Biochemist: The target is a Streptomyces protein with an ATP-dependent DNA ligase family domain: MSHETPRSLEKDGFRAQLARYADGRVQLRSRKGTDMTPSFPGIRDAALGHLPDDTTFLDGELVVWEAGRLAFERLQQRLARRGASATAGAQTWPAHLVTGVRAGS
The starting antibody Fv is: VH: QVQLQESGPGLVKPSETLSVTCTVSGGSISSGRYFWGWIRQPPGKGLEWIGSILYSGSTVYNPSLKSRVTISVDTSKNQFSLKLSSVTAADTAVYYCARIGIEFDFDDGGGIFFYFDHWGQGTLVTVSS VL: DIQMTQSPSTLSASVGDSVTITCRASQSVSSELAWYQQKPGKAPKLLIYKASSLQSGVPSRFSGSGSGTEFTLTISSLQPDDFATYYCQQDDDLPLTFGQGTKLEIK

Folding the sequences together gives this model.
Amino acid sequence: MSHETPRSLEKDGFRAQLARYADGRVQLRSRKGTDMTPSFPGIRDAALGHLPDDTTFLDGELVVWEAGRLAFERLQQRLARRGASATAGAQTWPAHLVTGVRAGS
Amino acid sequence: QVQLQESGPGLVKPSETLSVTCTVSGGSISSGRYFWGWIRQPPGKGLEWIGSILYSGSTVYNPSLKSRVTISVDTSKNQFSLKLSSVTAADTAVYYCARIGIEFDFDDGGGIFFYFDHWGQGTLVTVSS
Amino acid sequence: DIQMTQSPSTLSASVGDSVTITCRASQSVSSELAWYQQKPGKAPKLLIYKASSLQSGVPSRFSGSGSGTEFTLTISSLQPDDFATYYCQQDDDLPLTFGQGTKLEIK
């Protein structure tokens, strides 16, 4: 059974820069410096649990998967959310930060 | 197509410091997209992760070696280096440098995947009188 | 430290065979497992990451499966190029640790 769909190659994942500072602050910023952290409420605990202390900066592409493909429209919807809406978005459309171009691009 | 090349003395005396440098070409350490790591393999044995570094100088070390290991980066030369102090015969190994790719699934269980996606050819360092 | 134990230590097979190599973790690593191939005198090469995702350029006869504590690498229709040593590696917790290796030999 194959339900893995071909990945749609989108150049348009948001370029993002992640920092975990030694004091425990975590920040996710766009290329222009816009703080996107409020749209991704789980990122602090995940970064503190998995990244080295004082990780400054890790650059990558912010992406969302839907039905086995990259879903830029859902990422845009995630970026528009804050608070409880952002928490709900995280459960429905989990986001990822990835390095480089993925296999199948 | 990133390429990694280890260099350094192949023979080190006991109690001295082992030093290996990795030169990166076809890609840039300063891009900030990857960690850069050291792995060793004693002859006929398995692989041991030593530690990793980000272009900023941020490091993480294997606790078993942390008291003796220093990893550093020189982004202007596109190089990163390993120093291991107070060596014994047990430190004889092939030393590999590698690029570390990541995928951070911070919303989906919170895991981060570290994988060594490109390796240097390795250099044997022998600790002997 | 999470210990990774591979079985078998050595496996003999012929070109055209299908083989399975097992990796067992001392505690759950969820899907945080990679597989590497190493030929004598050469550096390891990444085959599989995230337990089942095939690295770019790796033939589709390689596949990975499993989660939690037990993982498998399957090589279908063995080719001469596939006789090598295979290592699993967990990345769920630091330090990053490797299995002891499985040597796949020509029969």
């Amino acid at each position: 059974m194959s339900h893995e769909t071909p990945r749609s190659l989108e150049k348009d994942g948001f370029r993002a820069q992640l920092a975990r500072y030694a004091d425990g602050r975590v920040q996710l910023r766009s290329r222009k410096g816009t703080d996107m952290t409020p749209s991704f409420p789980g990122i602090r605990d995940a970064a503190l649990g998995h990244l080295p202390d004082d990780t400054t900066f890790l650059d990558g592409e912010l992406v969302v998967w839907e039905a086995g493909r990259l879903a830029f429209e859902r990422l845009q919807q995630r970026l528009a959310r804050r608070g409880a809406s952002a928490t709900a978005g995280a459960q429905t459309w989990p986001a990822h930060l990835v390095t480089g171009v993925r296999a199948g691009s | 197509q990133v390429q990694l090349q280890e260099s350094g003395p192949g023979l080190v005396k006991p109690s001295e410091t082992l030093s290996v440098t990795c030169t990166v070409s076809g890609g840039s350490i300063s891009s900030g997209r990857y960690f850069w790591g050291w792995i060793r393999q004693p002859p006929g044995k398995g692989l041991e992760w030593i530690g990793s570094i980000l272009y900023s100088g941020s490091t993480v070390y294997n606790p078993s070696l942390k008291s003796r290991v220093t990893i550093s980066v020189d982004t202007s030369k596109n190089q990163f280096s390993l120093k291991l102090s107070s060596v014994t015969a047990a430190d004889t190994a092939v030393y590999y440098c590698a690029r570390i790719g990541i995928e951070f699934d911070f919303d989906d269980g919170g895991g981060i995947f570290f994988y060594f996606d490109h390796w240097g050819q390795g250099t044997l360092v022998t600790v002997s009188s | 430290d999470i210990q990774m134990t591979q079985s078998p230590s050595t496996l003999s097979a012929s070109v055209g065979d299908s083989v399975t190599i097992t990796c067992r973790a001392s505690q759950s690593v969820s899907s945080e497992l990679a597989w590497y191939q190493q030929k004598p005198g050469k550096a390891p090469k990444l085959l599989i990451y995230k337990a089942s995702s095939l690295q770019s350029g790796v033939p589709s006869r390689f596949s990975g499966s499993g989660s939690g504590t037990e993982f498998t690498l399957t090589i279908s229709s063995l080719q001469p190029d596939d006789f090598a040593t295979y290592y699993c590696q967990q990345d769920d917790d630091l330090p990053l640790t490797f299995g002891q290796g499985t040597k796949l030999e020509i029969k």
Where do they meet?

Structural biologist: CDR-H3 of VH runs along the target strand around Leu97 and reaches the helix bearing Ile43 and Ala46. CDR-H1 and CDR-H2 meet the target between Pro52 and Asp59. Numbering is sequential along each chain, and VL contributes little. All structures and binding effects here are computed, not measured.

Biochemist: What happens with VH Leu54Tyr and Ile112Val?

Structural biologist: The mutant underperforms badly in silico. Leu54 in CDR-H2 packs against target Thr55, and Ile112 in CDR-H3 against target His50. With one enlarged and the other shortened, no reliable pose emerges, so neither can be singled out.

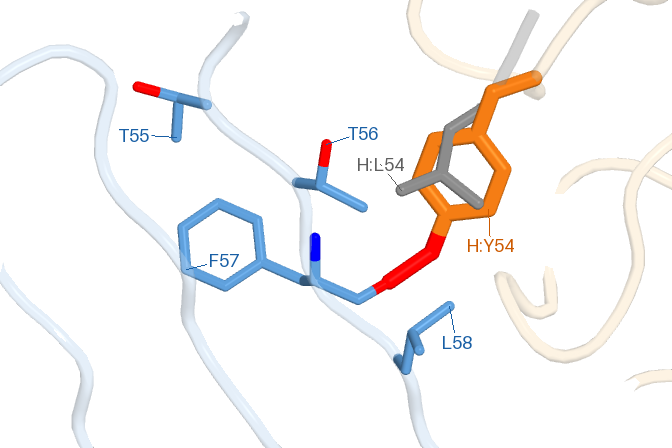
VH Leu54Tyr near target Thr55 to Leu58, with the old side chain gray, the new orange and the target blue. Each close-up shows one of several predicted models, with close polar atoms joined by dashes; a bond that most other predictions lack is treated as absent in the text.

Biochemist: And VH Gly110Arg, in CDR-H3?

Structural biologist: It is predicted to be deleterious. Both residues only graze target His50, while VH Asp108 leaves target Pro94. Arginine may cost loop flexibility without finding a partner.

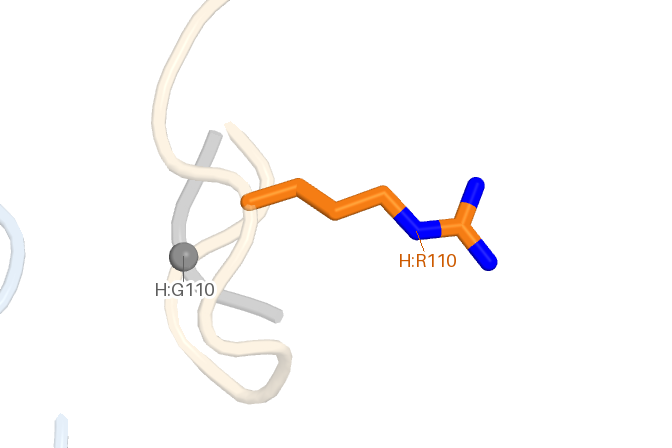
VH Gly110Arg, with the old binder overlaid on the new pose and no target residue near enough to draw.

Biochemist: What about VH Ile102Phe, in the same loop?

Structural biologist: The modelled interface improves, and this becomes the parent. Isoleucine packs against target Leu58 and Thr99. Phenylalanine adds target Leu97 and Val98 and keeps the backbone pairing with Thr99. The ring probably fills this hydrophobic patch better.

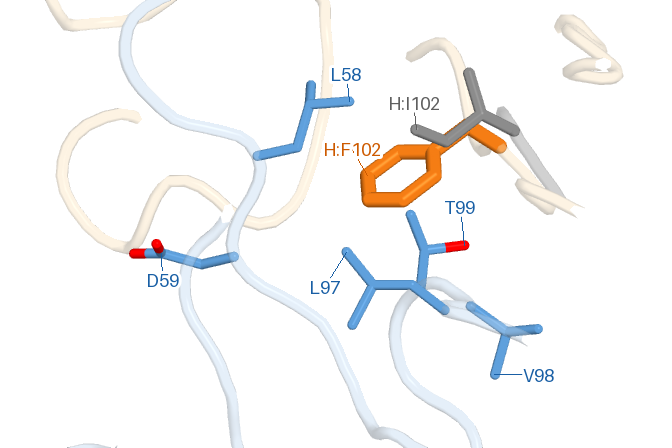
VH Ile102Phe with target Leu58, Leu97, Val98 and Thr99.

Biochemist: How do VH Gly32Thr and Glu103Val fare?

Structural biologist: Together they are expected to enhance affinity, and both carry forward. In CDR-H1, Thr32 keeps glycine's backbone hydrogen bond to target Asp59, adds another bond to it and packs against target Phe57. In CDR-H3, Val103 retains glutamate's contact with target Val98 and adds target Trp65, nonpolar neighbours that plausibly suit it. Either substitution could be responsible.

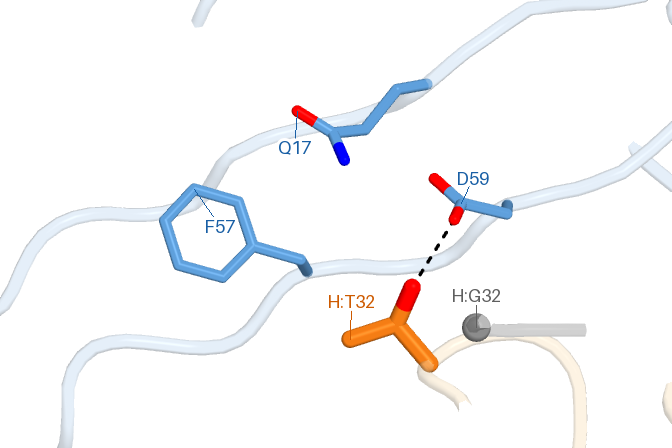
VH Gly32Thr with target Gln17, Phe57 and Asp59.

Biochemist: VH Ser30Asp with Gly109Ser?

Structural biologist: The pair is predicted to be neutral, so the parent stays. Position 30 in CDR-H1 has no lasting target contact either way, and Ser109 in CDR-H3 gains only a brush with target His50.

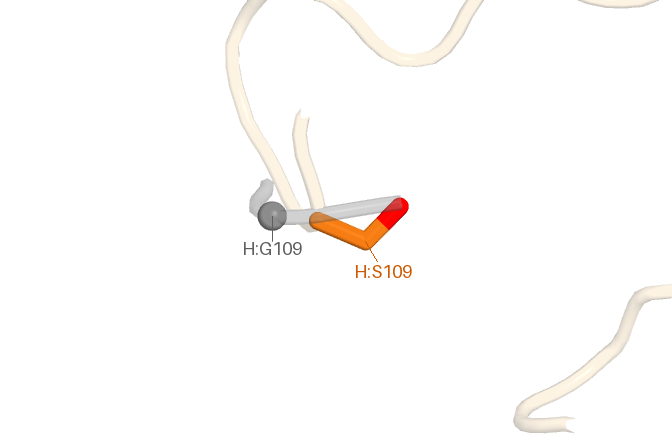
VH Gly109Ser, with no target residue near enough to draw.

Biochemist: What do VH Phe104Pro and Ile112Arg do to CDR-H3?

Structural biologist: The mutant is far less likely to bind, by the model, and has no dependable pose. Phe104 packs against target Leu18, Ala46, Ala47 and His50 and pairs its backbone with target Leu97. Proline lacks both the aromatic ring and the amide hydrogen, while Arg112 would bring charge near target Leu51 and Leu58. Either could hurt.

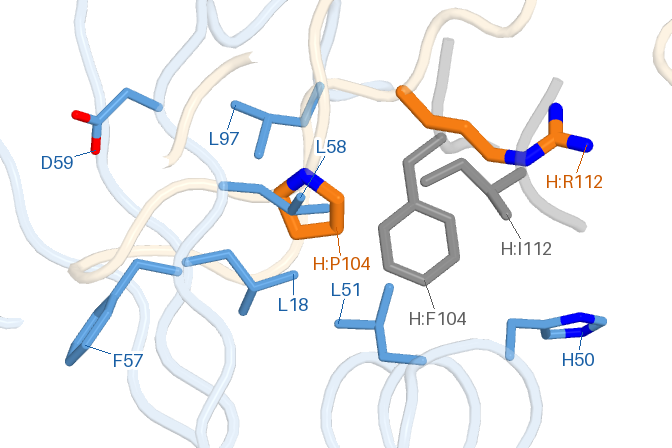
VH Phe104Pro and Ile112Arg, overlaid on the parent's pose, with target Leu18, His50, Leu51, Leu58 and Leu97.

Biochemist: And VH Gly110Ala with Ile112Leu?

Structural biologist: This mutant outperforms the parent in silico and replaces it. Ala110 has no steady contact, but Leu112 packs against target Leu58, which isoleucine only skims. VH Tyr55 gains target Leu51 and Pro52, although VH Thr32 loses its Phe57 contact and backbone bond. Better hydrophobic packing may explain the result, but neither substitution is isolated.

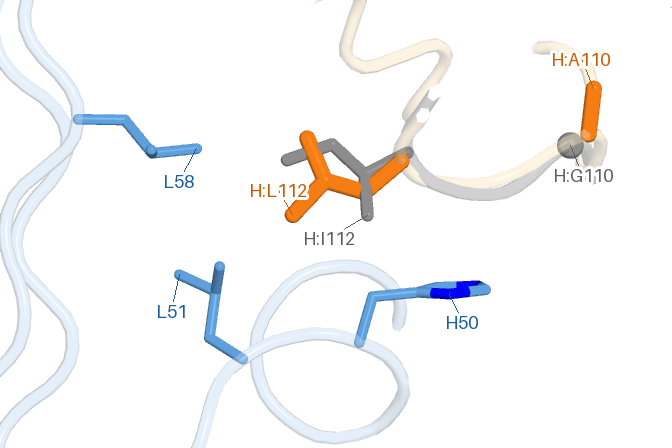
VH Ile112Leu and Gly110Ala with target His50, Leu51 and Leu58.

Biochemist: What of VH Ser30Asp with Phe35Leu, both in CDR-H1?

Structural biologist: The modelled interface deteriorates sharply. Asp30 again has no stable partner. Phe35 rests on target Leu58, a contact leucine loses, and VH Phe104 lets go of Leu58 too. The smaller side chain may leave this cluster underpacked.

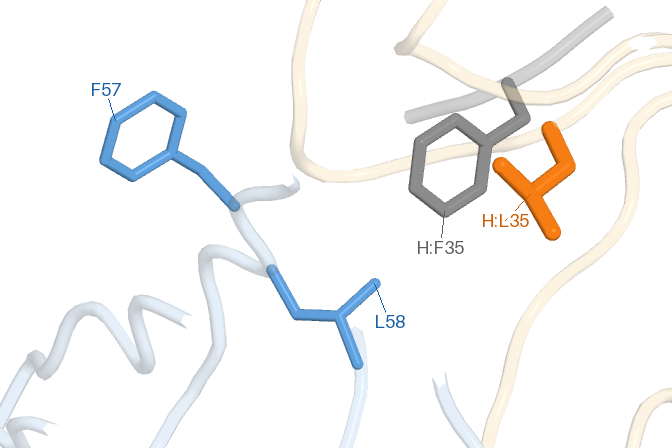
VH Phe35Leu with target Phe57 and Leu58.

Biochemist: How about VH Asp107Asn and Asp108Asn, in CDR-H3?

Structural biologist: They are expected to reduce affinity. Asn107 still hydrogen-bonds to the backbone of target Ala95, but loses aspartate's salt bridge to target Arg78 and its packing on Ala90. Asn108 leaves target Pro94. The missing charge pair is a likely cause, though both positions change.

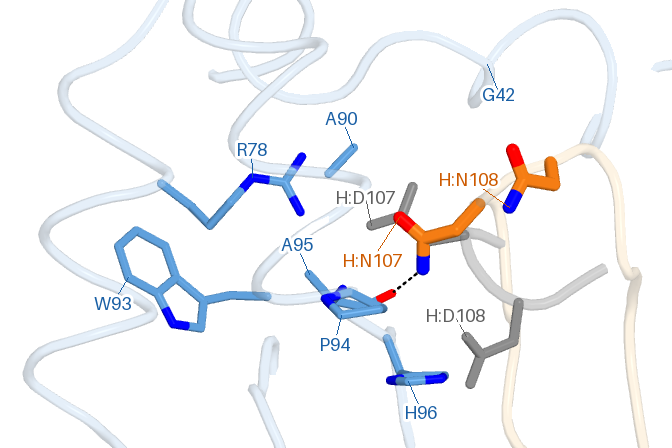
VH Asp107Asn and Asp108Asn with target Arg78, Ala90, Pro94 and Ala95.

Biochemist: VH Phe35Trp with Ser58Tyr?

Structural biologist: That is predicted to be strongly deleterious, with no trustworthy pose. Tryptophan may crowd target Leu58 where phenylalanine fits, or tyrosine may be too bulky for Ser58's place in CDR-H2, which has no steady target contact in the parent.

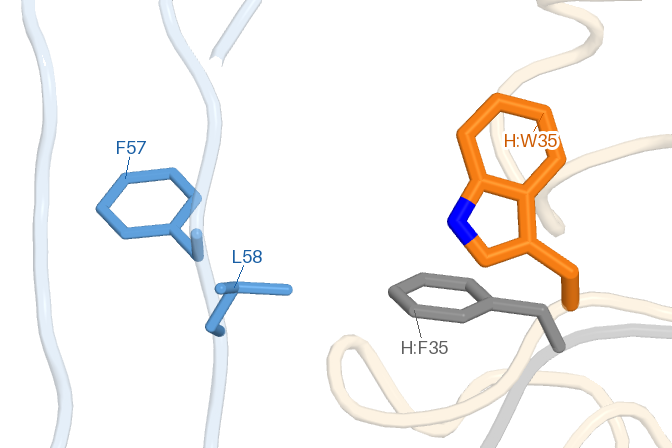
VH Phe35Trp, overlaid on the parent's pose, with target Phe57 and Leu58.

Biochemist: What comes of VH Phe102Leu and Tyr115Phe, in CDR-H3?

Structural biologist: The mutant falls far below the parent in silico. Leu102 keeps the hydrogen bonds to target Thr99 but loses target Leu97 and Val98. Position 115 only grazes Thr99 either way, so I suspect the lost ring at 102, without excluding the lost hydroxyl.

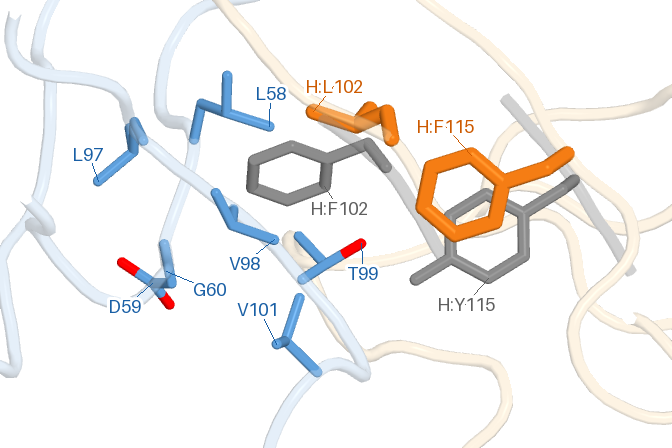
VH Phe102Leu and Tyr115Phe with target Leu58, Leu97, Val98 and Thr99.

Biochemist: And VH Phe102Val with Tyr115Ser?

Structural biologist: Binding is much less likely, by the model, and no convincing pose forms. Valine is probably too short to span target Leu58, Leu97 and Val98, and removing the ring at 115 could also unsettle the loop.

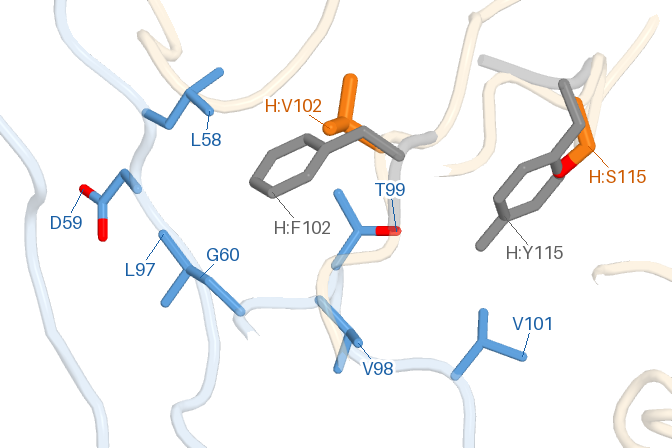
VH Phe102Val and Tyr115Ser, overlaid on the parent's pose, with target Leu58, Leu97, Val98 and Thr99.

Biochemist: What about VH Thr32Val and Leu112Ala?

Structural biologist: They are expected to reduce affinity greatly, and the pose becomes uncertain. Valine has threonine's shape but no hydroxyl to offer target Asp59, and alanine probably cannot reach target Leu58. The effects cannot be separated.

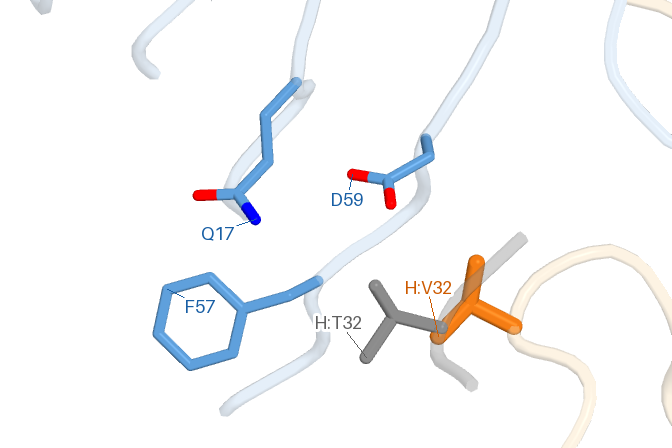
VH Thr32Val with target Gln17, Phe57 and Asp59.

Biochemist: Suppose VH Thr32Gly and Phe102Ile restore those starting residues?

Structural biologist: The modelled interface deteriorates severely. Gly32 holds target Asp59 through backbone alone, Ile102 loses target Leu97 and Val98, and VH Tyr55 leaves target Leu51, Pro52 and Thr56. That fits a preference for the ring at 102, though position 32 may contribute.

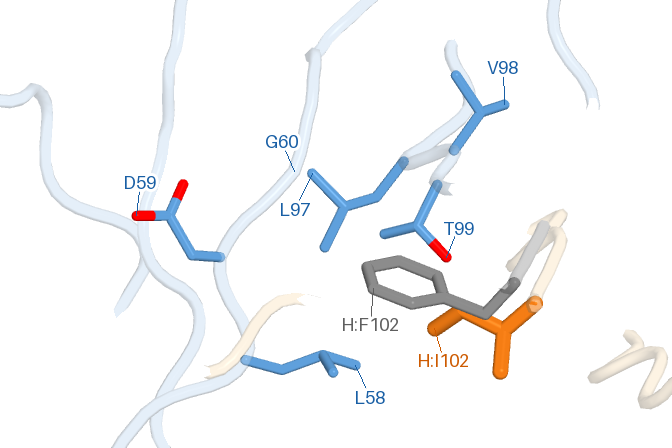
VH Phe102Ile with target Leu58, Leu97, Val98 and Thr99.

Biochemist: How do VH Phe106Leu and Asp108Ser fare in CDR-H3?

Structural biologist: They perform about level with the parent in silico and are not kept. Leu106 loses target Leu62 and Leu97 but still packs against Phe40, Ile43, Ala95 and His96, and gains backbone hydrogen bonds that may compensate. Ser108 trades target Pro94 for a light touch on Ala46, so the charge at 108 looks dispensable here.

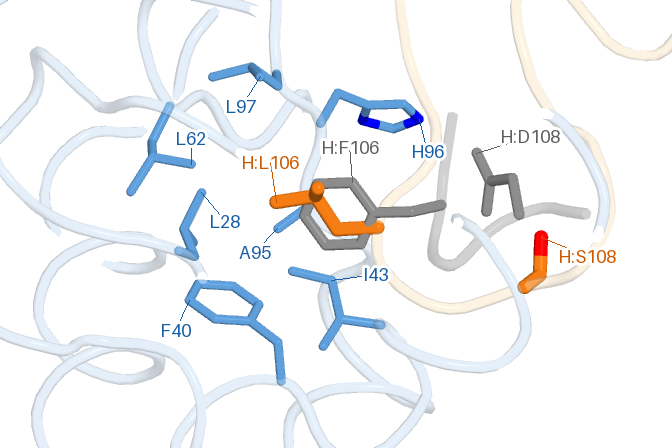
VH Phe106Leu and Asp108Ser with target Phe40, Ile43, Leu62, Ala95 and His96.

Biochemist: And VH Phe35Leu alone?

Structural biologist: It is predicted to be deleterious. Contact with target Leu58 again disappears, and VH Tyr55 loses target Leu51, Pro52 and Thr56, suggesting that the ring supports neighbouring packing. The contacts don't explain why the drop is larger alongside Ser30Asp.

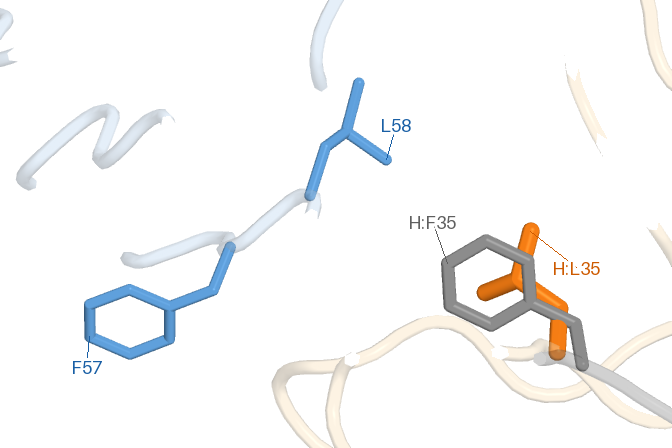
VH Phe35Leu with target Phe57 and Leu58.

Biochemist: Which design comes out best?

Structural biologist: The one with VH Gly32Thr, Ile102Phe, Glu103Val, Gly110Ala and Ile112Leu. It far outperforms the starting design in silico, with a confidently predicted interface: VH: QVQLQESGPGLVKPSETLSVTCTVSGGSISSTRYFWGWIRQPPGKGLEWIGSILYSGSTVYNPSLKSRVTISVDTSKNQFSLKLSSVTAADTAVYYCARIGFVFDFDDGAGLFFYFDHWGQGTLVTVSS VL: DIQMTQSPSTLSASVGDSVTITCRASQSVSSELAWYQQKPGKAPKLLIYKASSLQSGVPSRFSGSGSGTEFTLTISSLQPDDFATYYCQQDDDLPLTFGQGTKLEIK

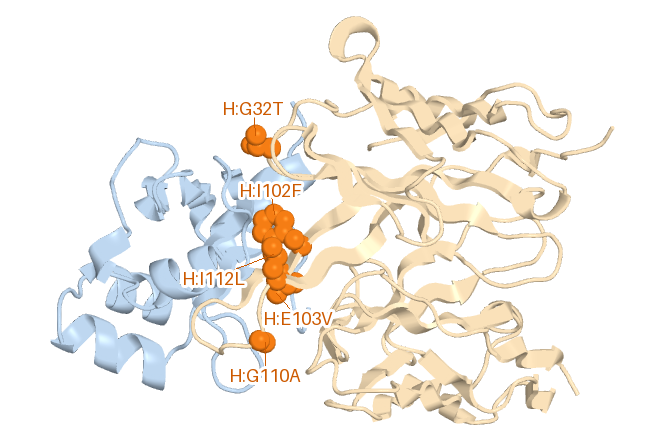
The final complex, with the target pale blue, the binder pale orange and side chains that differ from the start as orange spheres.

Biochemist: So what does this target want from a binder?

Structural biologist: The predictions favor a CDR-H3 backbone paired with target Leu97 and Thr99, and hydrophobic packing around target Leu58 from VH Phe35, Tyr55, Phe102, Phe104 and Leu112. The evidence for phenylalanine is clearest at 35 and 102, while 106 appears to accept leucine. They also favor an acid at VH 107 facing target Arg78 and, more tentatively, threonine at VH 32 facing target Asp59 and valine at VH 103 against target Val98.

They argue against smaller side chains at VH 35 and 102, and against arginine at 110. Proline at 104, small or charged residues at 112, and larger aromatics at 35, 54 or 58 also look risky, though each appears only in combination with another substitution.